Interviewer: The target is an L7Ae/L30e/S12e/Gadd45 family ribosomal protein from Paracholeplasma: MPSRLGLAKAAGKIKAGTDFTVEAIRNKEAKLVFLASDASANTKKRVLDKASFYEVQVLELFDTETLSRAVGRTNIKALALTDQGFANMFKK

The starting design is a 73-residue minibinder: SRSREERLRAAKAYIEAYAAGLDPAGRVKLKEFPGVTEEDVEAALAEFAGQLSPEKLNDIRDDLLDKVDSANQ

Predicted complex (target, then binder):
Amino acid sequence: MPSRLGLAKAAGKIKAGTDFTVEAIRNKEAKLVFLASDASANTKKRVLDKASFYEVQVLELFDTETLSRAVGRTNIKALALTDQGFANMFKK
Amino acid sequence: SRSREERLRAAKAYIEAYAAGLDPAGRVKLKEFPGVTEEDVEAALAEFAGQLSPEKLNDIRDDLLDKVDSANQ
């Protein structure tokens, strides 16, 4: 499942980082959001509040290390898939 | 690129604004973070150990590292 995030990143269909994720939610670009299970309370609040308001699904399946490694970065606490096709791969 | 002193000053200014309840992004611009490293962030946070709770430091760490990542993309 994390390998599919790498494919989405290579296809240019990911916004990685908390600020970029919140922006993508607000701009209606985010189709699915991943939030690190070990993110700080404030980080979780920022992401979950925005996602709830804009009705974007959030998955808390992976920790910071896993999300970061999947997209070739460090310290990634949140990321957004901006393509419905990729997002559907993680939904039922 | 910025000197270590300038990088540390930028990180500390962000922490101070956050701790004071101000809008740190409005006070410390994203462009002031190029070249700031995770080590710089940890060094800056260490100067506030004992002044801020571990929970507050963790909130600031998450937020500040996100800014650093954004600036260094």

Where do they meet?

Designer: Mainly along the binder's third helix, whose aspartates face a polar target surface including T18, S40, N42, T43 and the basic R46, R73 and K77. The target's D19 and F20 lie alongside. All structures and mutation effects here are computed rather than measured.

Interviewer: Each binder variant builds on the best design so far, the incumbent. If we make R7P/D62E, do we lose affinity?

Designer: Yes, predicted affinity falls. E62 keeps the aspartate's contacts with target S40, T43 and K77, though binder D59 loses its hydrogen bond to the target's N42 backbone. Position 7 has no steady target contact, but proline could disturb helix 1. Either mutation may be responsible.

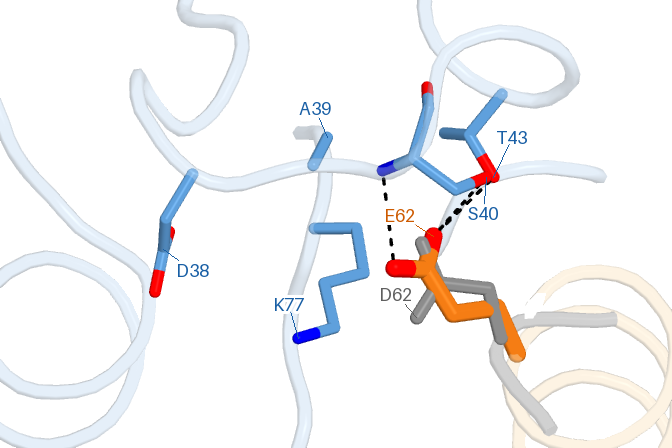
D62E near target S40, T43 and K77, with the old side chain gray, the new one orange and target residues blue. These views use one predicted model apiece and draw its polar contacts as dashes; the text counts only contacts that most of the models share.

Interviewer: What is your best estimate: does A25D/D69N strengthen, weaken or preserve binding?

Designer: Strengthens, by this estimate, so it becomes the incumbent. Loop residue 25, previously without a steady contact, gains a salt bridge to target R46, despite lying near target D19. Binder position 69 trades its salt bridge with target R73 for a hydrogen bond to the T74 backbone. This variant cannot separate the two effects.

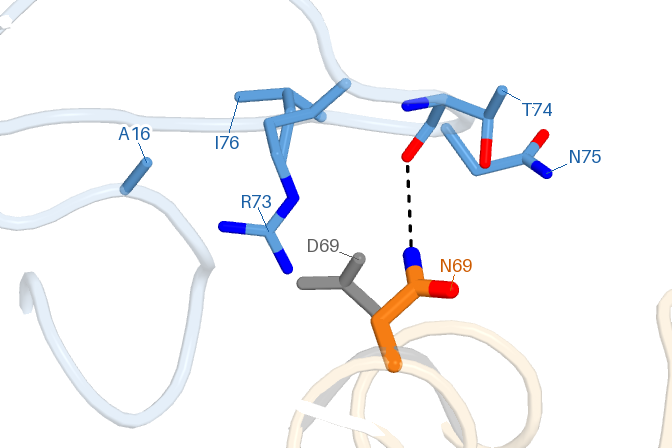
D69N near target R73, T74 and N75.

Interviewer: Is P34I/S70Q worse at binding than the incumbent?

Designer: No, it is predicted to be far better, and both mutations carry forward. Serine 70 only rested against target F20. Glutamine lies against G17, D19 and F20, hydrogen bonding to the target backbone from T18 to F20 and to D19's side chain. Loop position 34 makes no steady contact either way, so Q70 is the likelier cause, though it is not isolated.

The pose also shifts. Binder D25 gains a hydrogen bond to target N42, while binder Y18, E38 and D59 lose theirs to target N42, N75 and S40, respectively.

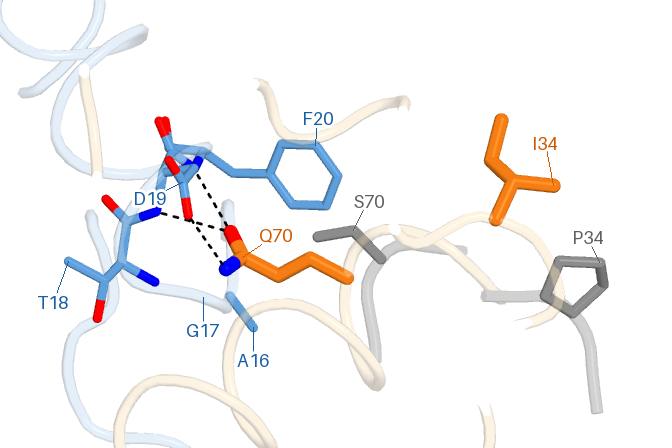
P34I/S70Q with target G17, T18, D19 and F20.

Interviewer: Does L65H cost us affinity?

Designer: Yes, predicted affinity falls sharply. Both leucine and histidine only graze target N75, so the contacts don't explain it. Leucine may simply support helix 3 better.

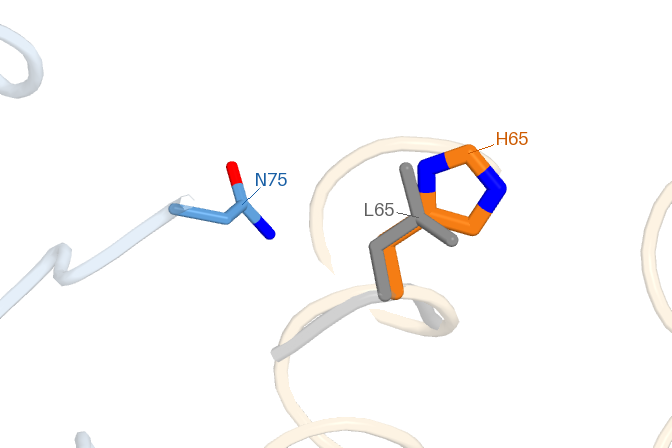
L65H beside target N75.

Interviewer: Would you expect D62P to strengthen, weaken or preserve binding?

Designer: Weaken it greatly, by this estimate. Binder D62 has a salt bridge to target K77 and a backbone hydrogen bond with target N75. With proline, no reliable pose emerges. Lacking an amide hydrogen, it probably disrupts the main binding helix.

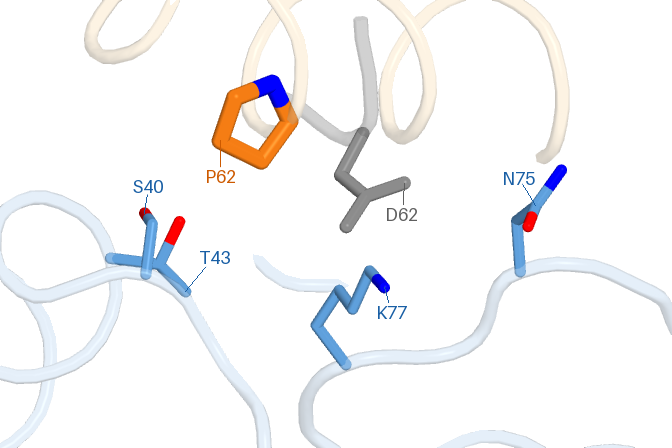
D62P near target S40, N75 and K77.

Interviewer: Is D66Q a worse binder than the incumbent?

Designer: Yes, far worse in the prediction. Binder D66 hydrogen bonds to both the backbone and side chain of target T18, and the variant cannot be placed confidently. A short carboxylate seems to fit there in a way the longer, neutral amide does not.

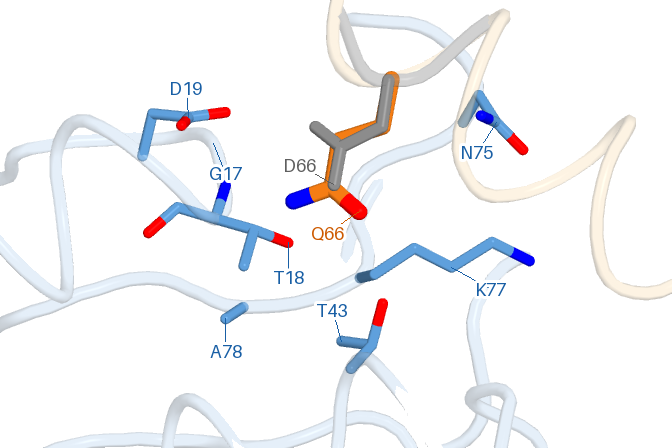
D66Q overlaid on the earlier pose, near target T18, D19 and K77.

Interviewer: If we make Q70T, do we lose affinity?

Designer: Yes, a large loss is predicted, and the pose becomes uncertain. Threonine is probably too short to reproduce glutamine's hydrogen bonds to the target's T18 to F20 backbone, and its branching suits a helix less well.

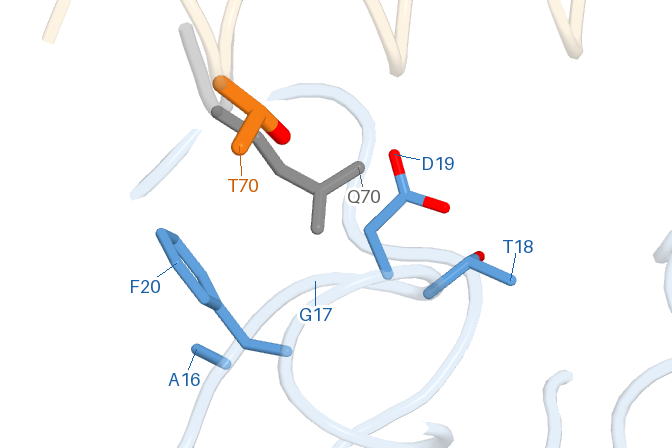
Q70T near target T18, D19 and F20.

Interviewer: What is your estimate for P24A/D59H: stronger, weaker or unchanged?

Designer: Much weaker, as modelled, with no dependable pose. In the incumbent, P24 brushes target N42 and D59 sits against target S40. Alanine could loosen the loop carrying binder D25, or histidine could crowd S40; I can't tell which matters.

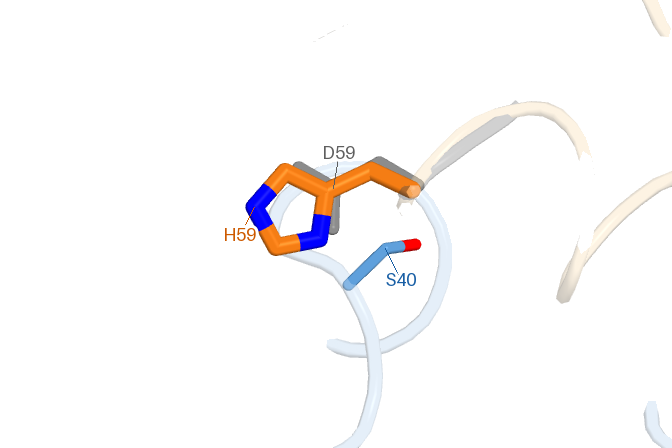
D59H overlaid on the earlier pose, beside target S40.

Interviewer: Does L30W/L65N bind worse than the incumbent?

Designer: Yes, it is expected to be far worse. Binder loop residue L30 nestles against target D19 and F20, while L65 skims target N75. The variant's placement is unresolved. Tryptophan may be too bulky, and asparagine may destabilize helix 3.

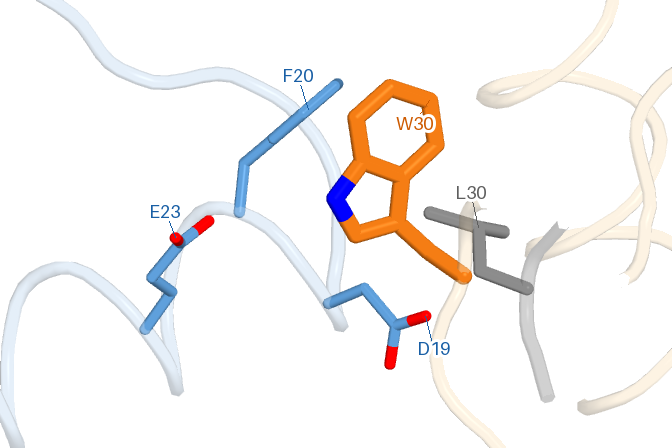
L30W near target D19, F20 and E23.

Interviewer: Do we give up affinity with D25S/K67E?

Designer: Yes, computed affinity drops steeply, leaving no trustworthy pose. Binder D25 forms a salt bridge with target R46, and binder K67 another with target D19. Serine removes one charge and glutamate reverses the other, so both pairings are presumably lost, though their separate costs are unknown.

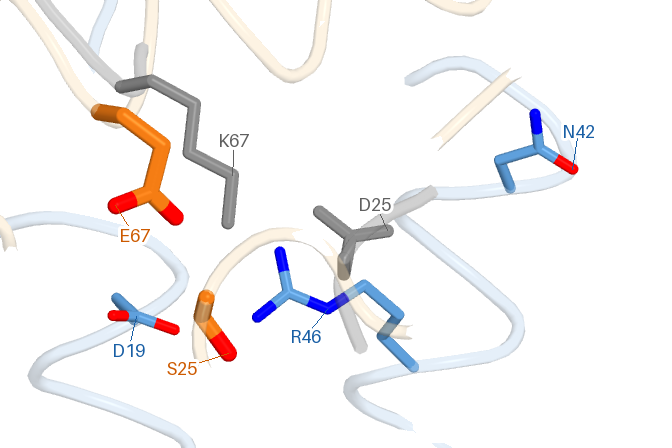
D25S/K67E with target D19, N42 and R46.

Interviewer: Would N69D strengthen, weaken or preserve binding?

Designer: Strengthen it, by this estimate, giving a new incumbent. Restoring aspartate exchanges the hydrogen bond to the target's T74 backbone for the R73 salt bridge. Binder L65 and D66 settle against target N75 and K77, respectively, and binder Q73 bonds to the target's A16 backbone, while binder D62 loses its bond with N75. In hindsight, A25D probably drove the earlier gain, although the pose has since shifted.

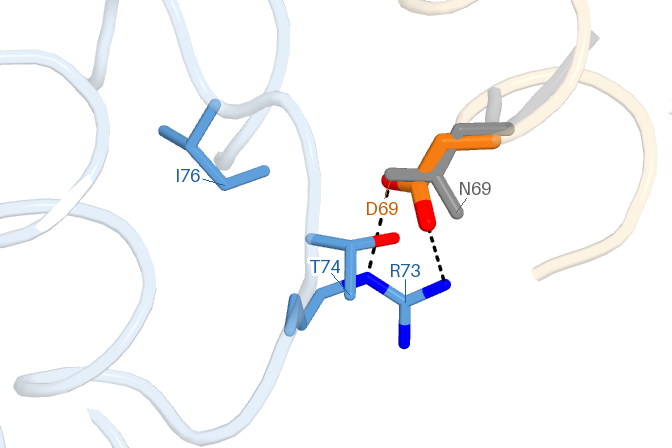
N69D near target R73, T74 and I76.

Interviewer: Is D62Q worse at binding than this incumbent?

Designer: No, it is predicted to be about equivalent, and D62 stays. Glutamine still lies against target K77 and replaces the salt bridge with a hydrogen bond. A neutral polar partner apparently suffices here.

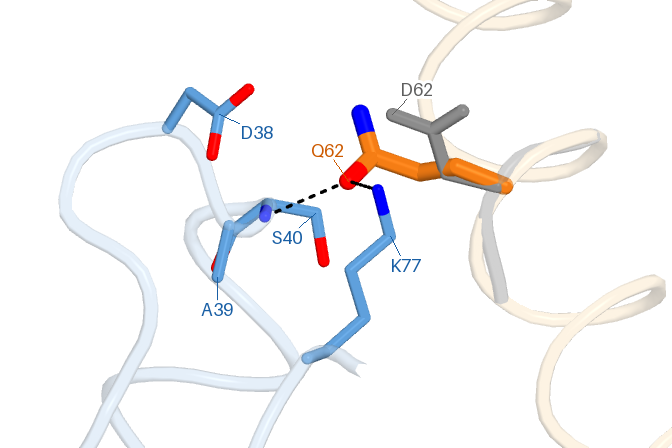
D62Q near target S40 and K77.

Interviewer: If we make D69E/Q70E, does affinity fall?

Designer: Yes, by a wide margin in the prediction. Binder E69 hydrogen bonds to target T74 and touches R73, but lacks the salt bridge. E70 keeps the backbone bonds, yet puts a negative charge beside target D19, where glutamine made a hydrogen bond. Binder K67 also loses its packing against D19. Repulsion and the lost bridge could both contribute.

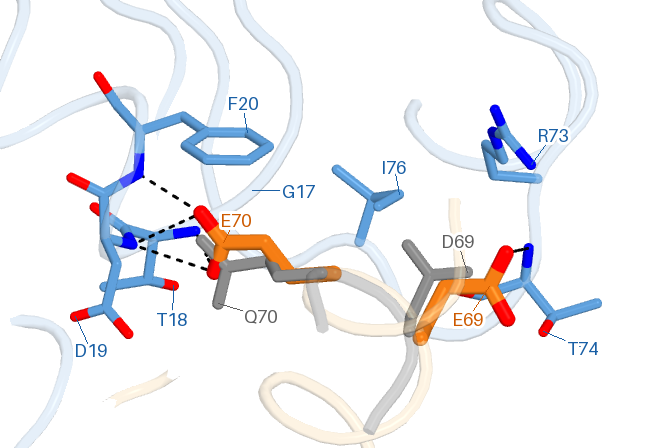
D69E/Q70E with target D19, F20, R73 and T74.

Interviewer: Your best estimate for Y18R: does it strengthen, weaken or preserve binding?

Designer: Weakens it greatly, by this estimate. The helix 1 tyrosine leans on target N42. Arginine instead lies against target R46, and the binder adopts a different pose. Bringing two positive charges together is a plausible cause.

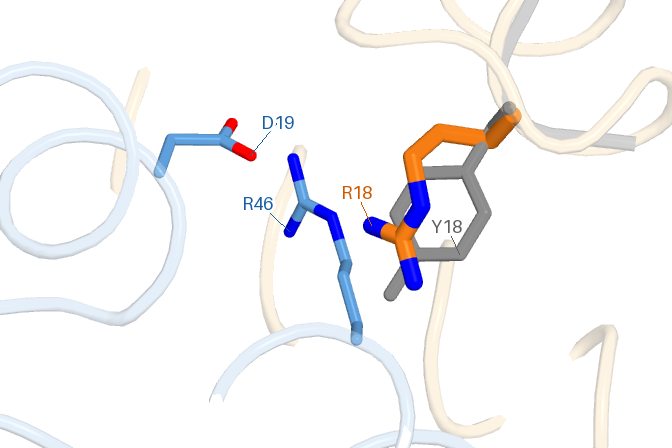
Y18R near target D19 and R46, with the old binder overlaid on the new pose.

Interviewer: Is the D63Q variant worse than the incumbent?

Designer: Yes, modelled binding is far worse. Binder D63 hydrogen bonds to target S40, N42 and T43, whereas glutamine yields no convincing pose. This polar cluster seems to need aspartate's length or charge, although neighbouring position 62 tolerates the same swap.

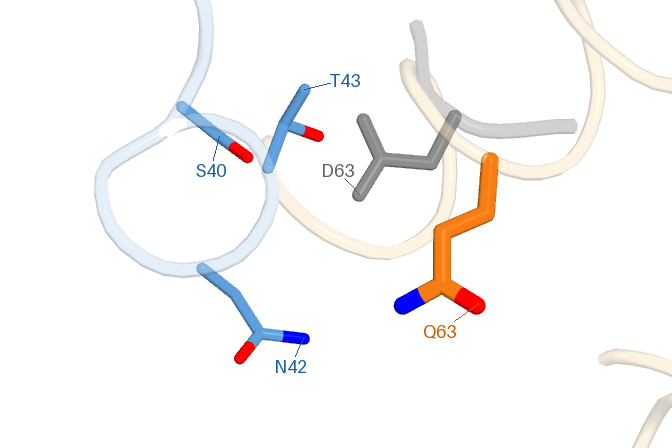
D63Q near target S40, N42 and T43.

Interviewer: And with Y18F/D63Q, do we lose affinity?

Designer: Yes, the predicted loss is again large, and the pose uncertain. Removing the hydroxyl from binder Y18, next to target N42, does not rescue D63Q. Since that mutation is so damaging alone, we learn little about phenylalanine.

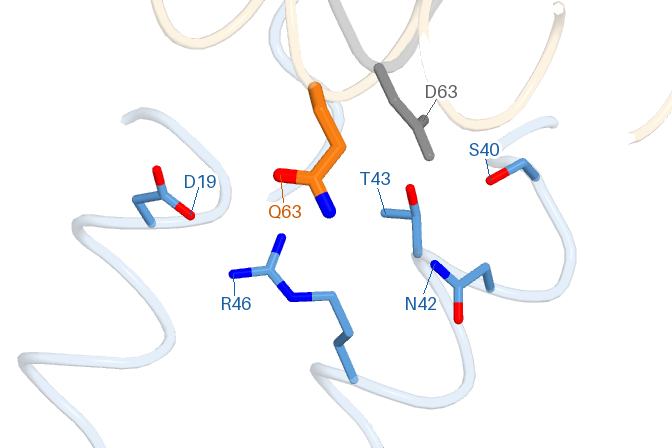
D63Q with target S40, N42, T43 and R46.

Interviewer: Do you expect D69M to strengthen, weaken or preserve binding?

Designer: I expect it to weaken binding greatly. Methionine cannot replace the salt bridge to target R73, and the variant has no reliable placement. That supports the value of aspartate here.

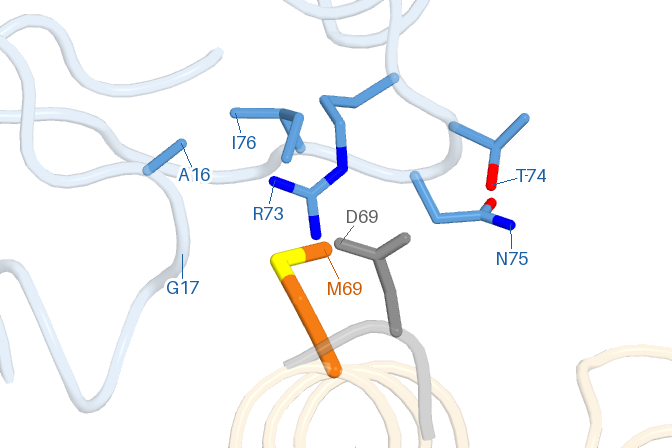
D69M near target R73, T74 and I76.

Interviewer: Is D62L/D69N worse at binding than the incumbent?

Designer: Yes, far worse as computed, with no clear pose. It removes the charges that pair with target K77 and R73. Asparagine is already the weaker option at binder position 69, and leucine, unlike glutamine, offers K77 no side-chain hydrogen bond, which may add to the loss.

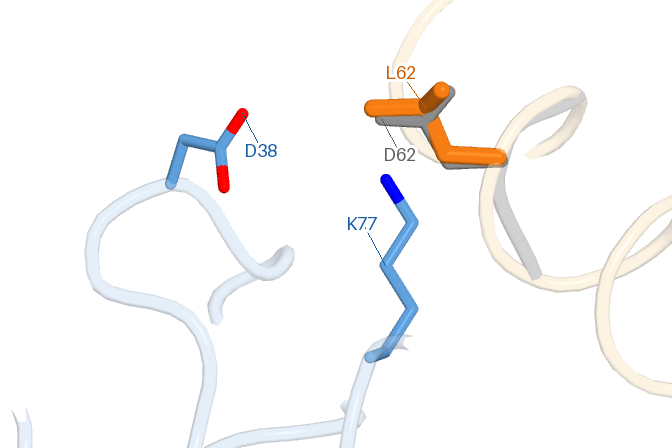
D62L overlaid on the earlier pose, near target D38 and K77.

Interviewer: If we make Q70E alone, do we lose affinity?

Designer: Yes, predicted affinity falls sharply, and the variant's contacts cannot be assigned confidently. Glutamate has nearly glutamine's shape, but loses the amide donor and probably repels target D19. This mutation could by itself account for the D69E/Q70E result.

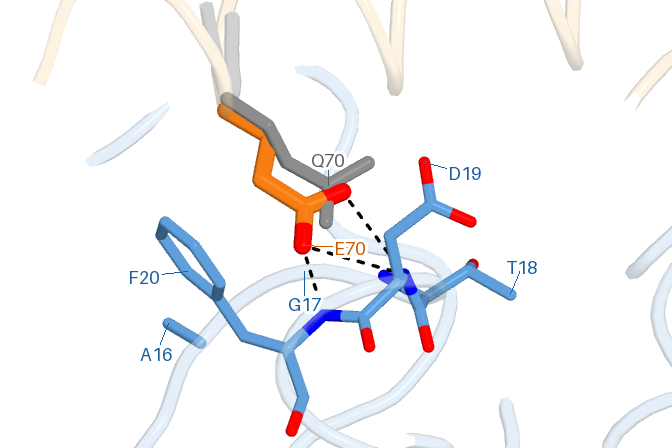
Q70E near target T18, D19 and F20.

Interviewer: Which design is best overall?

Designer: The one carrying A25D/P34I/S70Q, with position 69 back to aspartate. It has a confidently modelled interface and is predicted to bind far better than the start: SRSREERLRAAKAYIEAYAAGLDPDGRVKLKEFIGVTEEDVEAALAEFAGQLSPEKLNDIRDDLLDKVDQANQ

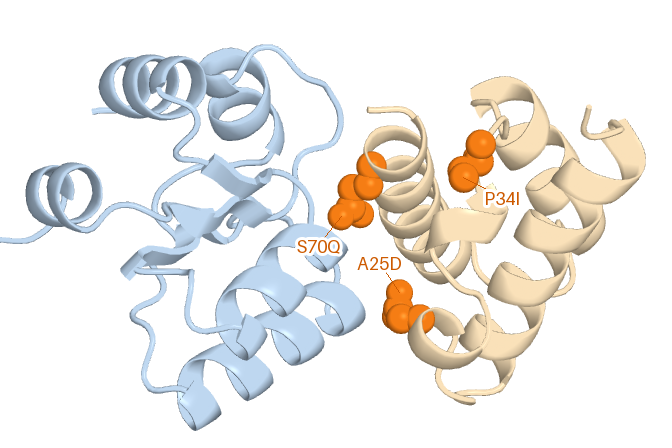
The final complex, with the target pale blue, the binder pale orange and side chains that differ from the start as orange spheres.

Interviewer: So what does this target want from a binder?

Designer: The predictions favor a helix with closely fitted polar side chains: glutamine at 70 for the target's T18 to F20 backbone, and aspartates at 63 for target S40, N42 and T43, at 66 for target T18, and at 69 for target R73. Position 62 can meet target K77 with aspartate or glutamine. They also favor keeping binder Y18 and L65. Paired mutations give less direct support for binder D25 facing target R46, K67 facing target D19, and L30 against target F20.

They disfavor proline in the binding helix, a negative charge at 70 beside target D19, and a positive one at 18 beside target R46. Even modest swaps, such as glutamine at 63 or 66 or threonine at 70, are predicted to cost a great deal.